User: What is the starting design, and how does it sit?

The target is a polymer-forming cytoskeletal protein from a Verrucomicrobiota bacterium: MKSVAGAEADSANAEIPGSGSGTFSVWGDVRLTADAFLRARVQGNVQAAKKLVLAPSAEVSGRVQGGDVCVQGKIEGGLEATGQVWIQAGATLRKQCVAQALRIEPGSDFRGELRVGVVRA

The binder is an antibody Fv, numbered sequentially along each chain: VH: EVKLLESGGGLVQPGGSLKLSCAASGFTDDFFLMNWVRQAPGKGLEWIGEIISDNGTTNYTPSLKDKFIISRDNAKNTLYLQMIKVRSEDTALYYCVRIDLFPGMTISWGQGTLVTVSA VL: QAVVTQESALTTSPGETVTLTCRSSTGAVTRRHLANWVQEKPDHLFTGLIGGTSYRNPGVPARFSGSLIGDKAALTITGAQTEDEAIYFCALWHNGGWVFGGGTKLTVL

Predicted starting complex, target first:
């Protein structure tokens, strides 16, 4: 397991399938300024400025904030998106989901408050 | 609609080199991966490698690492595959493949360009 | 290295449901393998169908679906049509690279 403390990335392409084979862990908050395919386990919060895909291997213990968000992994601290959210089969989302629009696939595991159509810029 | 057009294939002698191009158009966003894949006559598909659009990082099938260089000219929206010291087993159709990552993984294929390695 | 295995050939009839499978030599196929399905028609015309296990690509007919069944990735064609006669490849993301299966020739009679 590879680890870093707190992270900020101007490009999240290092988290794309081609960035290596190991599971990546972060202790602290992550700020993503570009579109991101996150494969890391984060013990903290994630704030993404743009599109965010949490890969199946991604696990975030804290809150996730983003623009348009596709959840394929696990979020334990809730999700607040300014745009659209897609929760795919196999994904786990806890606490809350706030989105402009939401699609939940069968086989996803959502538990918490759902607020759709209420968006903050 | 994404369109991919490979070019630069042709006849090359063993030990030679060749640079393939893939012109890309029809993009709807900038969050994608570009790949090269080949298919030798009568064989299956083999992934050569990828280049990440935002930072230019490359990743290759390990056995092919020293045979190919993937690069990109962002201004021309063009992907390249440099082939080095080609051998007869490198005879194949070479495909440019785009993978868009949002909202789900979407795969676009080019039509391929033929490389023939012959003395 | 991983070997990805598909049925070499399957035969079906129009209107029938057929399932193609994709197995990894290293163990069960999971969502982390990001299974992709690609259709090849003559001559060497490739079309992406399914990405990331189950995501049907835009423009792909609804009769195509992707899933995990047991320890394999699966492509299911519900109500096969004659134009579905093709070779179908799966690809799995394995140890930092894509690995293709050998392809399944689907015949629709």
């Amino acid at each position: 397991m590879k680890s870093v403390a707190g992270a900020e990335a101007d490009s999240a392409n290092a988290e794309i399938p081609g960035s290596g084979s190991g599971t990546f862990s972060v202790w602290g908050d992550v700020r993503l300024t570009a579109d991101a395919f996150l494969r890391a386990r984060v013990q903290g919060n994630v704030q993404a400025a743009k599109k965010l895909v949490l890969a199946p291997s991604a696990e975030v213990s804290g809150r996730v904030q983003g623009g348009d968000v596709c959840v394929q992994g696990k979020i334990e601290g809730g999700l607040e998106a300014t745009g659209q959210v897609w929760i795919q089969a196999g994904a786990t989302l806890r606490k809350q989901c706030v989105a402009q629009a939401l699609r939940i696939e069968p086989g996803s595991d959502f538990r918490g408050e759902l607020r759709v159509g209420v968006v903050r810029a | 609609e994404v369109k991919l057009l490979e070019s630069g294939g042709g006849l090359v002698q063993p030990g030679g080199s060749l640079k393939l191009s893939c012109a890309a158009s029809g993009f709807t966003d900038d969050f994608f991966l570009m790949n090269w894949v080949r298919q030798a006559p009568g064989k299956g598909l083999e992934w050569i490698g990828e280049i990440i659009s935002d930072n230019g990082t490359t990743n290759y099938t390990p056995s092919l690492k020293d045979k190919f260089i993937i690069s990109r000219d962002n201004a021309k929206n063009t992907l390249y595959l440099q082939m080095i010291k080609v051998r007869s087993e490198d005879t194949a159709l070479y495909y440019c493949v785009r993978i868009d990552l949002f909202p789900g993984m979407t795969i676009s294929w080019g039509q391929g360009t033929l490389v023939t390695v012959s003395a | 290295q991983a070997v990805v295995t598909q049925e070499s050939a399957l035969t079906t009839s129009p209107g029938e449901t057929v399932t193609l499978t994709c197995r990894s030599s290293t163990g069960a196929v999971t969502r982390r393998h990001l299974a992709n399905w690609v259709q090849e028609k003559p001559d060497h015309l490739f079309t992406g169908l399914i990405g990331g296990t189950s995501y049907r690509n835009p423009g792909v007919p609804a009769r195509f679906s992707g899933s995990l069944i047991g320890d394999k990735a699966a492509l299911t064609i519900t109500g096969a049509q004659t134009e579905d006669e093709a070779i179908y490849f799966c690809a799995l993301w394995h140890n930092g690279g894509w690995v293709f299966g050998g392809g399944t020739k689907l015949t629709v009679l």

Reply: All structures and binding outcomes here are computed, not measured. VH Phe31, Leu101 and Phe102 cover target strands around Phe37, Val53 and Cys70, while VH Asp29 pairs with target Lys51. VL CDR-L1 rests on target Pro56.

User: VH Leu33 touches target Pro17, and VL Tyr55 has no steady contact. If we make VH L33Y and VL Y55Q, do we lose affinity?

Reply: Yes, predicted affinity falls. No reliable pose emerges, and neither swap can be singled out.

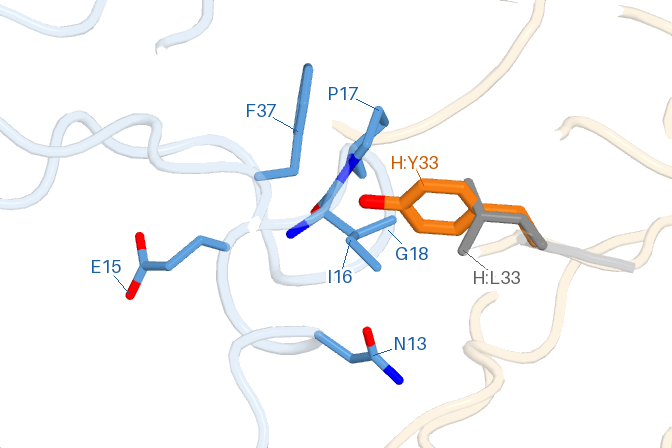
VH L33Y overlaid on the parent's pose near Pro17, with the old side chain gray, the new orange and target residues blue. Only one of the repeated predictions is pictured each time, with dashes for its possible hydrogen bonds; only those that persist from model to model count as bonds in the text.

User: VL Arg32 lies against target Pro56 and Ser57. Evaluate R32K.

Reply: It probably matches the parent sequence. Lysine, also long and positive, keeps both contacts. The pose shifts, bringing VH Asn55 against target Ser11.

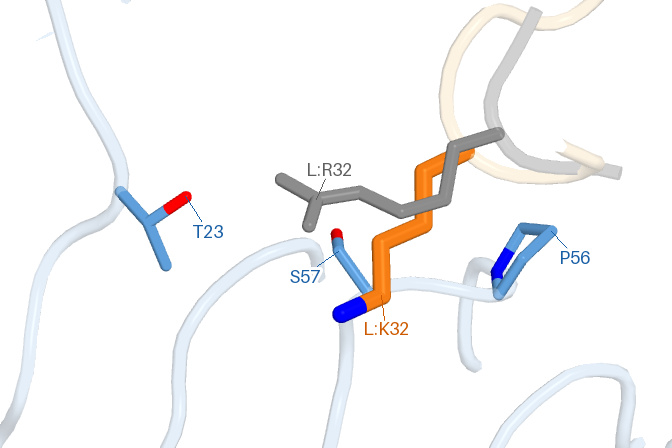
VL R32K with target Thr23, Pro56 and Ser57.

User: VH Asn55, in CDR-H2, has no steady partner in the parent. How does N55V compare?

Reply: It falls short in the predictions, with no dependable pose. The contacts don't explain why.

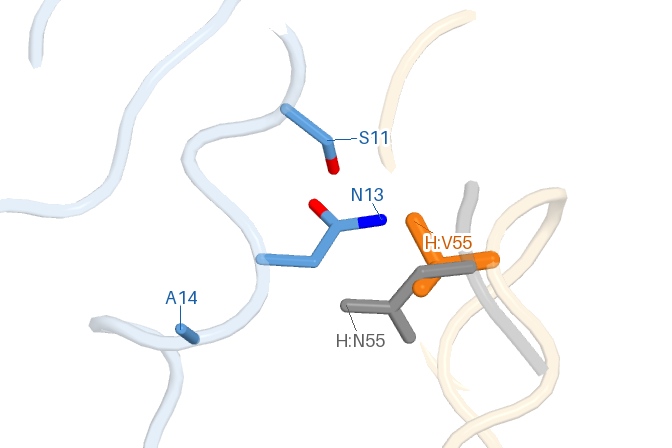
VH N55V overlaid on the parent's pose near target Ser11 and Asn13.

User: VL Arg31 touches target Pro56 and Gly90 and hydrogen-bonds to the Gln72 and Gly90 backbone. How would R31W fare?

Reply: Likely worse, and its placement is uncertain. Tryptophan probably cannot reproduce arginine's spread of hydrogen bonds.

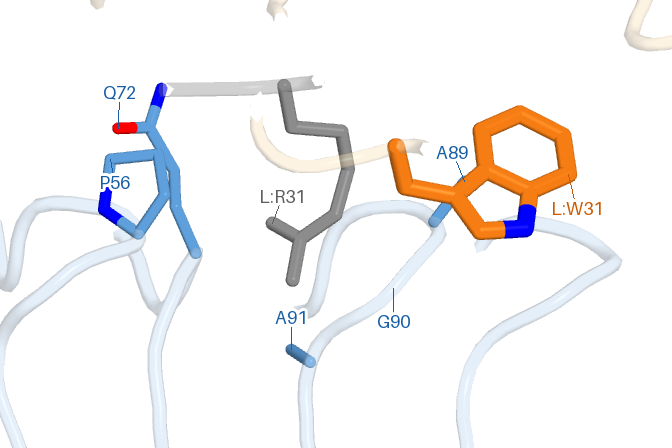
VL R31W with target Pro56, Gln72 and Gly90.

User: VL Leu34 also rests on target Pro56. How does L34E look?

Reply: Very promising: predicted binding improves greatly. Glutamate keeps Pro56 and forms a salt bridge with target Arg39, the likely source of the gain. The pose shifts, and VL Arg31 also bonds to the target's Ala89 backbone. This candidate becomes the parent sequence.

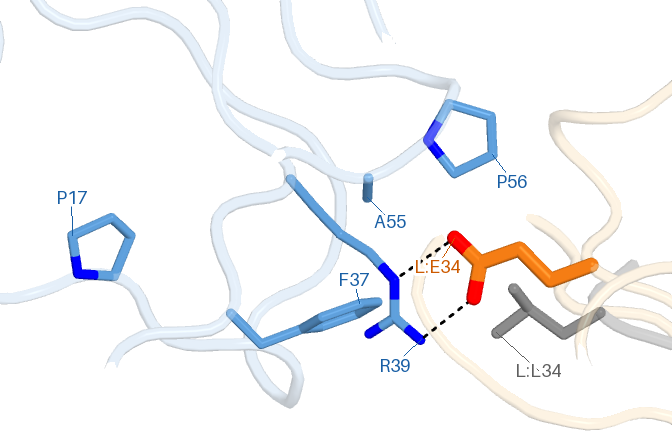
VL L34E with target Arg39 and Pro56.

User: VH Phe31 covers target Asp35, Ala36, Phe37, Lys51 and Val53. Does F31M cost affinity?

Reply: No, predicted affinity is kept. Methionine retains all but Lys51, suggesting that a flexible nonpolar chain can replace the ring. VH Phe32's backbone gains a hydrogen bond to target Asn13. The parent stays.

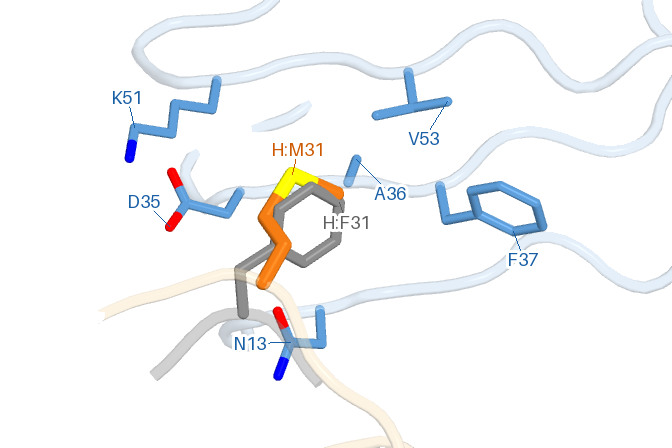
VH F31M with target Asp35, Phe37 and Val53.

User: VH Asp54 sits near the like-charged target Asp35, and VL Arg31 holds the target's backbone. Evaluate VH D54K with VL R31L.

Reply: It probably underperforms by a wide margin. Lysine finds no steady partner, and leucine touches only target Gly90. Losing arginine's hydrogen bonds is a plausible cause, though the swaps aren't separated.

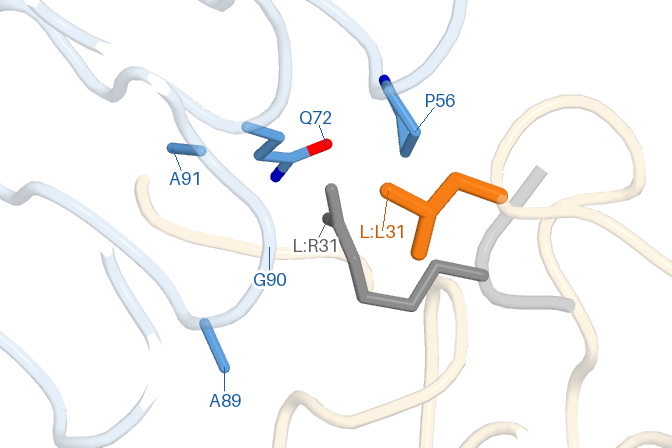
VL R31L with target Gln72, Ala89 and Gly90.

User: Returning to VH Phe31 and its patch around target Phe37, how does F31E compare?

Reply: It is predicted to fall short. Glutamate holds only target Asp35, with a hydrogen bond through backbone, and the shifted pose passes target Lys51 from VH Asp29 to Asp30. An acid probably suits this largely nonpolar patch poorly, especially beside another acid.

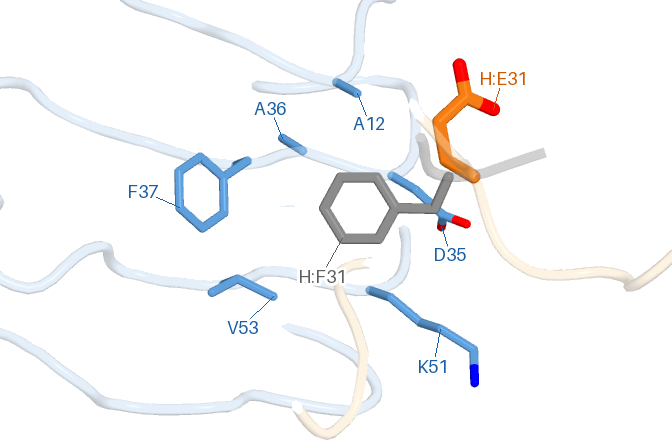
VH F31E with target Asp35, Phe37 and Val53.

User: VH Met105, like Phe31, touches target Phe37, while VH Asp54 neighbors target Asp35. How would VH F31V, D54S and M105P fare?

Reply: Likely worse. Serine bonds to the Asp35 backbone, and valine keeps Asp35 and Val53, but proline merely grazes target Gln72. Both valine and proline miss Phe37, which may matter even though VH Leu33 now reaches it.

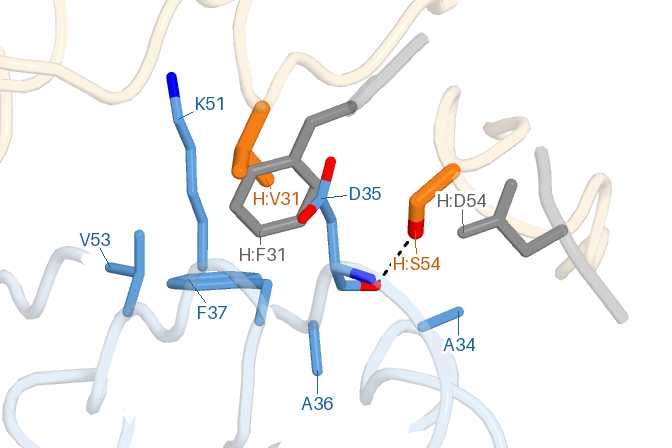
VH F31V and D54S with target Asp35, Phe37 and Val53.

User: VH Glu50 now lacks a steady contact, and VH Leu101 touches target Phe37. How do E50Y and L101V look?

Reply: Poor; modelled binding deteriorates. The new tyrosine finds no lasting partner. Valine touches target Phe37 and Val53, and a shift brings VL Tyr55 to target Gln88, Ala89 and Glu105, so the contacts leave the decline unexplained.

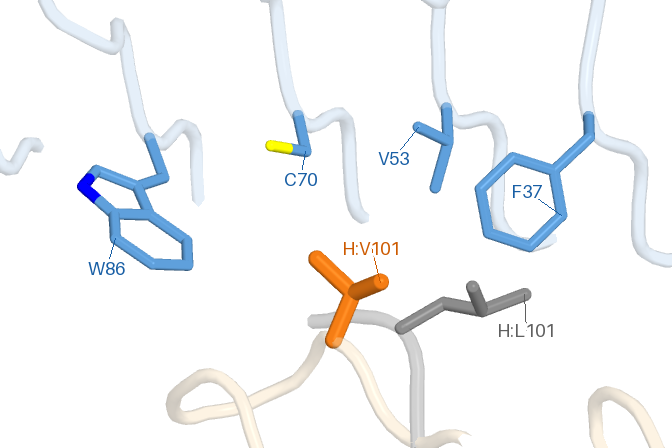
VH L101V near target Phe37 and Val53, with the parent overlaid on the new pose.

User: VH Phe102, in CDR-H3, covers target Lys51, Asp68, Val69 and Cys70, and VH Phe31 spans the Phe37 patch. Do F31V and F102W together lose affinity?

Reply: No, they are predicted to gain it. Tryptophan keeps those contacts and adds Val53, while valine holds Asp35, Phe37 and Val53. The pose shifts, and VH Asp30 takes over the Lys51 salt bridge. A larger ring may complement a smaller neighbor, but neither swap is isolated. Both enter the parent sequence.

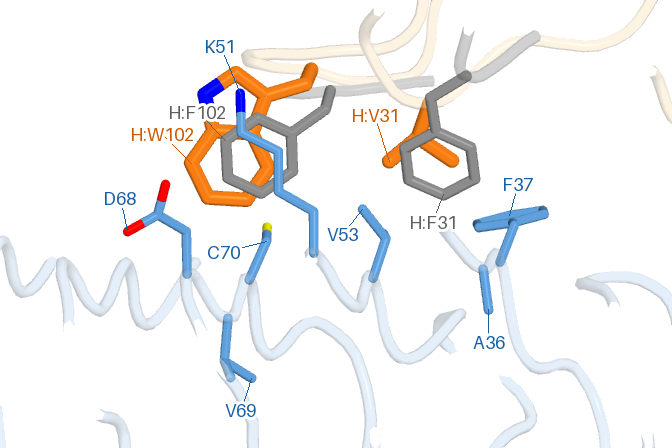
VH F102W and F31V with target Phe37, Val53 and Cys70.

User: VL Arg32 now engages target Thr23, Ser57 and Glu59. VH Gly104 brushes target Trp86, and VL Gly96 brushes target Glu15. Evaluate VH G104T with VL R32K and G96D.

Reply: It probably outperforms the parent. Lysine keeps only Ser57, threonine skims Trp86, and aspartate skims target Gly20 to Gly22. The benefit may come from the shifted pose: VH Glu50 pairs with target Arg39, VH Leu33 replaces Val31 on target Phe37, and VH Trp102 trades Val53 for Trp86. All three swaps carry forward.

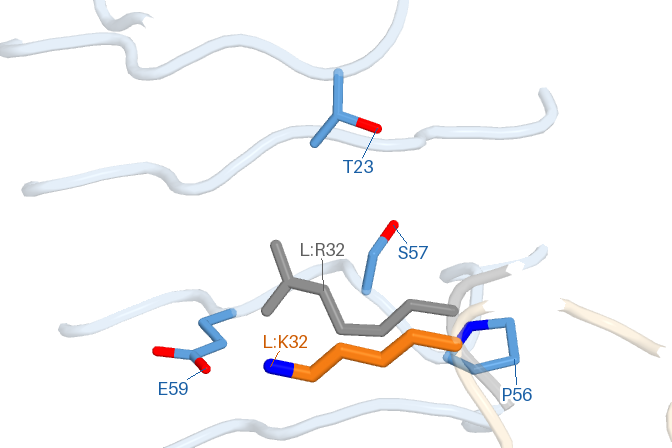
VL R32K with target Thr23, Ser57 and Glu59.

User: VH Thr57 has no steady contact, and VH Leu101 touches target Phe37. VL Tyr55 now lies on target Trp86 and hydrogen-bonds to Gln88 and Glu105. How does VH T57R and L101W plus VL Y55T compare?

Reply: It falls short in the predictions. Arginine reaches target Ser3 and tryptophan adds Ala36, but threonine loses tyrosine's contacts. The shift also loosens VH packing on target Lys51. These losses may outweigh the additions.

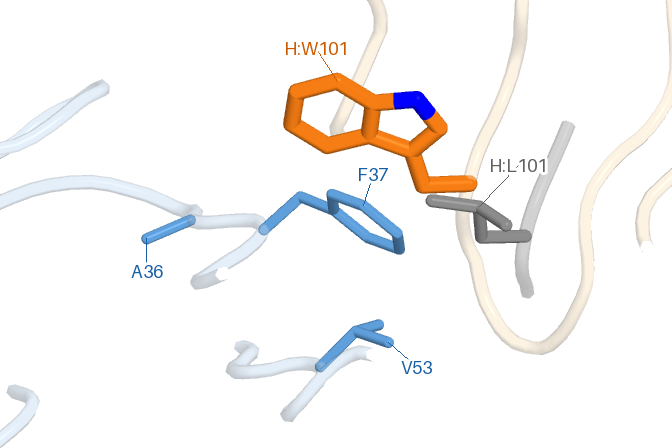
VH L101W with target Ala36, Phe37 and Val53.

User: VL Arg31 bonds to the target's backbone, and VL Tyr55 to Gln88 and Glu105. How would R31Y with Y55T fare?

Reply: Likely far worse. The new tyrosine rests on target Ala89 and Gly90 without hydrogen bonds, and threonine scarcely reaches Gln88. Removing both polar anchors probably explains it.

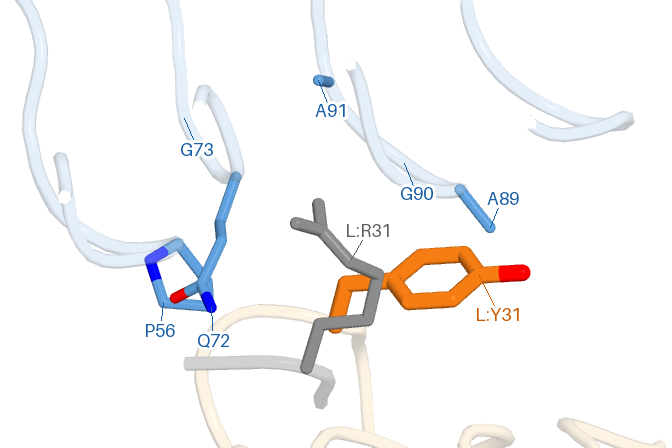
VL R31Y with target Gln72, Ala89 and Gly90.

User: VH Asn55 now touches target Asn13. How does N55L look?

Reply: Unremarkable, with predicted binding about unchanged. Leucine touches target Ala36 instead, perhaps an even exchange. The parent stays.

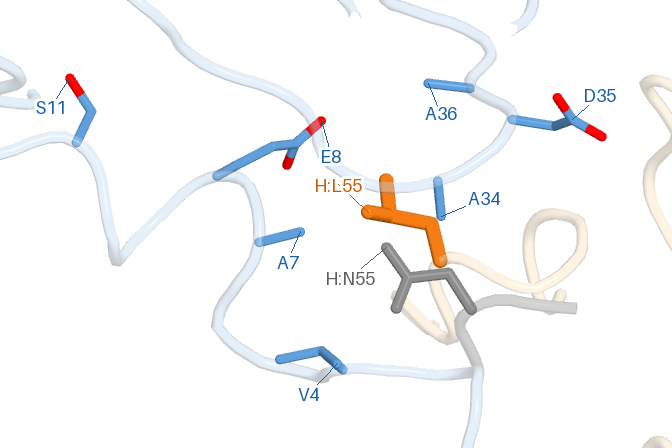
VH N55L with target Asp35 and Ala36.

User: VH Leu101 sits on target Phe37, and VL Asn95 bonds backbone to backbone with target Gly22. Do we lose affinity with VH L101D and VL N95T?

Reply: Yes, predicted affinity falls sharply. Threonine keeps the backbone bond, but aspartate only brushes Phe37 and its surroundings. The pose shifts, breaking VH Glu50's bridge to target Arg39. A charge on this nonpolar surface is the likelier culprit, though it isn't tested alone.

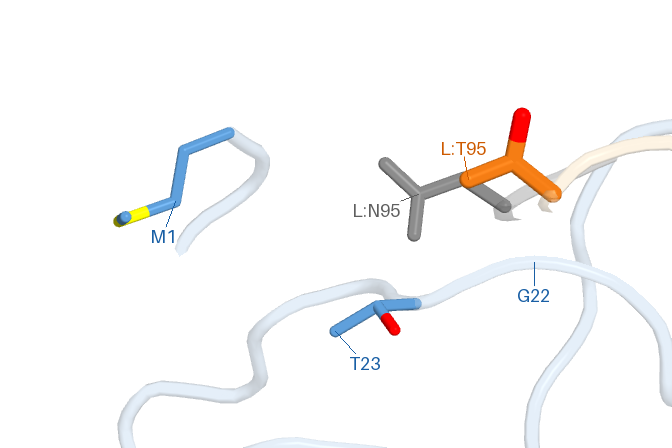
VL N95T with target Gly22 and Thr23.

User: Which design is best overall?

Reply: The one carrying VH F31V, F102W and G104T with VL R32K, L34E and G96D. Its modelled interface is confident, and it is predicted to bind far better than the start.

Its sequence is: VH: EVKLLESGGGLVQPGGSLKLSCAASGFTDDVFLMNWVRQAPGKGLEWIGEIISDNGTTNYTPSLKDKFIISRDNAKNTLYLQMIKVRSEDTALYYCVRIDLWPTMTISWGQGTLVTVSA VL: QAVVTQESALTTSPGETVTLTCRSSTGAVTRKHEANWVQEKPDHLFTGLIGGTSYRNPGVPARFSGSLIGDKAALTITGAQTEDEAIYFCALWHNDGWVFGGGTKLTVL

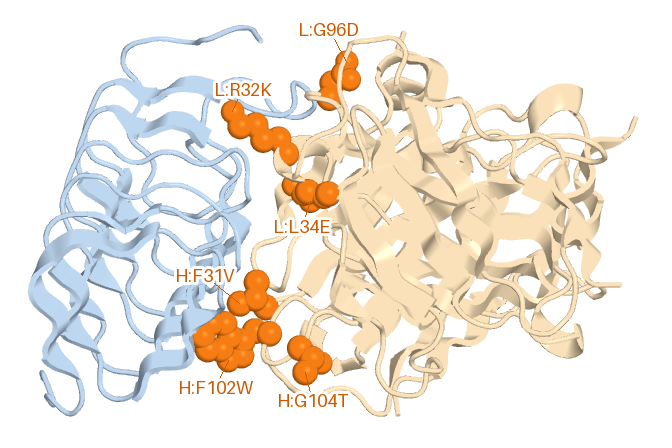
The final complex, with the target pale blue, the binder pale orange and changed side chains as orange spheres.

User: What does this target want from a binder?

Reply: The predictions favor acids facing its positive residues: VL Glu34, the clearest single gain, and VH Glu50 at Arg39, plus VH Asp30 at Lys51. Its strands suit nonpolar side chains, with VH Leu33 and Leu101 on Phe37, VH Val31 on Val53, and VH Trp102 across Asp68 to Cys70 and Trp86. They also favor VL Arg31 for hydrogen bonds to the target's backbone, and VL Tyr55 for Trp86, Gln88 and Glu105.

VL position 32 tolerates arginine or lysine. The predictions argue against acids at VH 31 and probably VH 101, and against replacing VL Arg31. Candidates replacing VL Tyr55 also fare worse, though always alongside other swaps.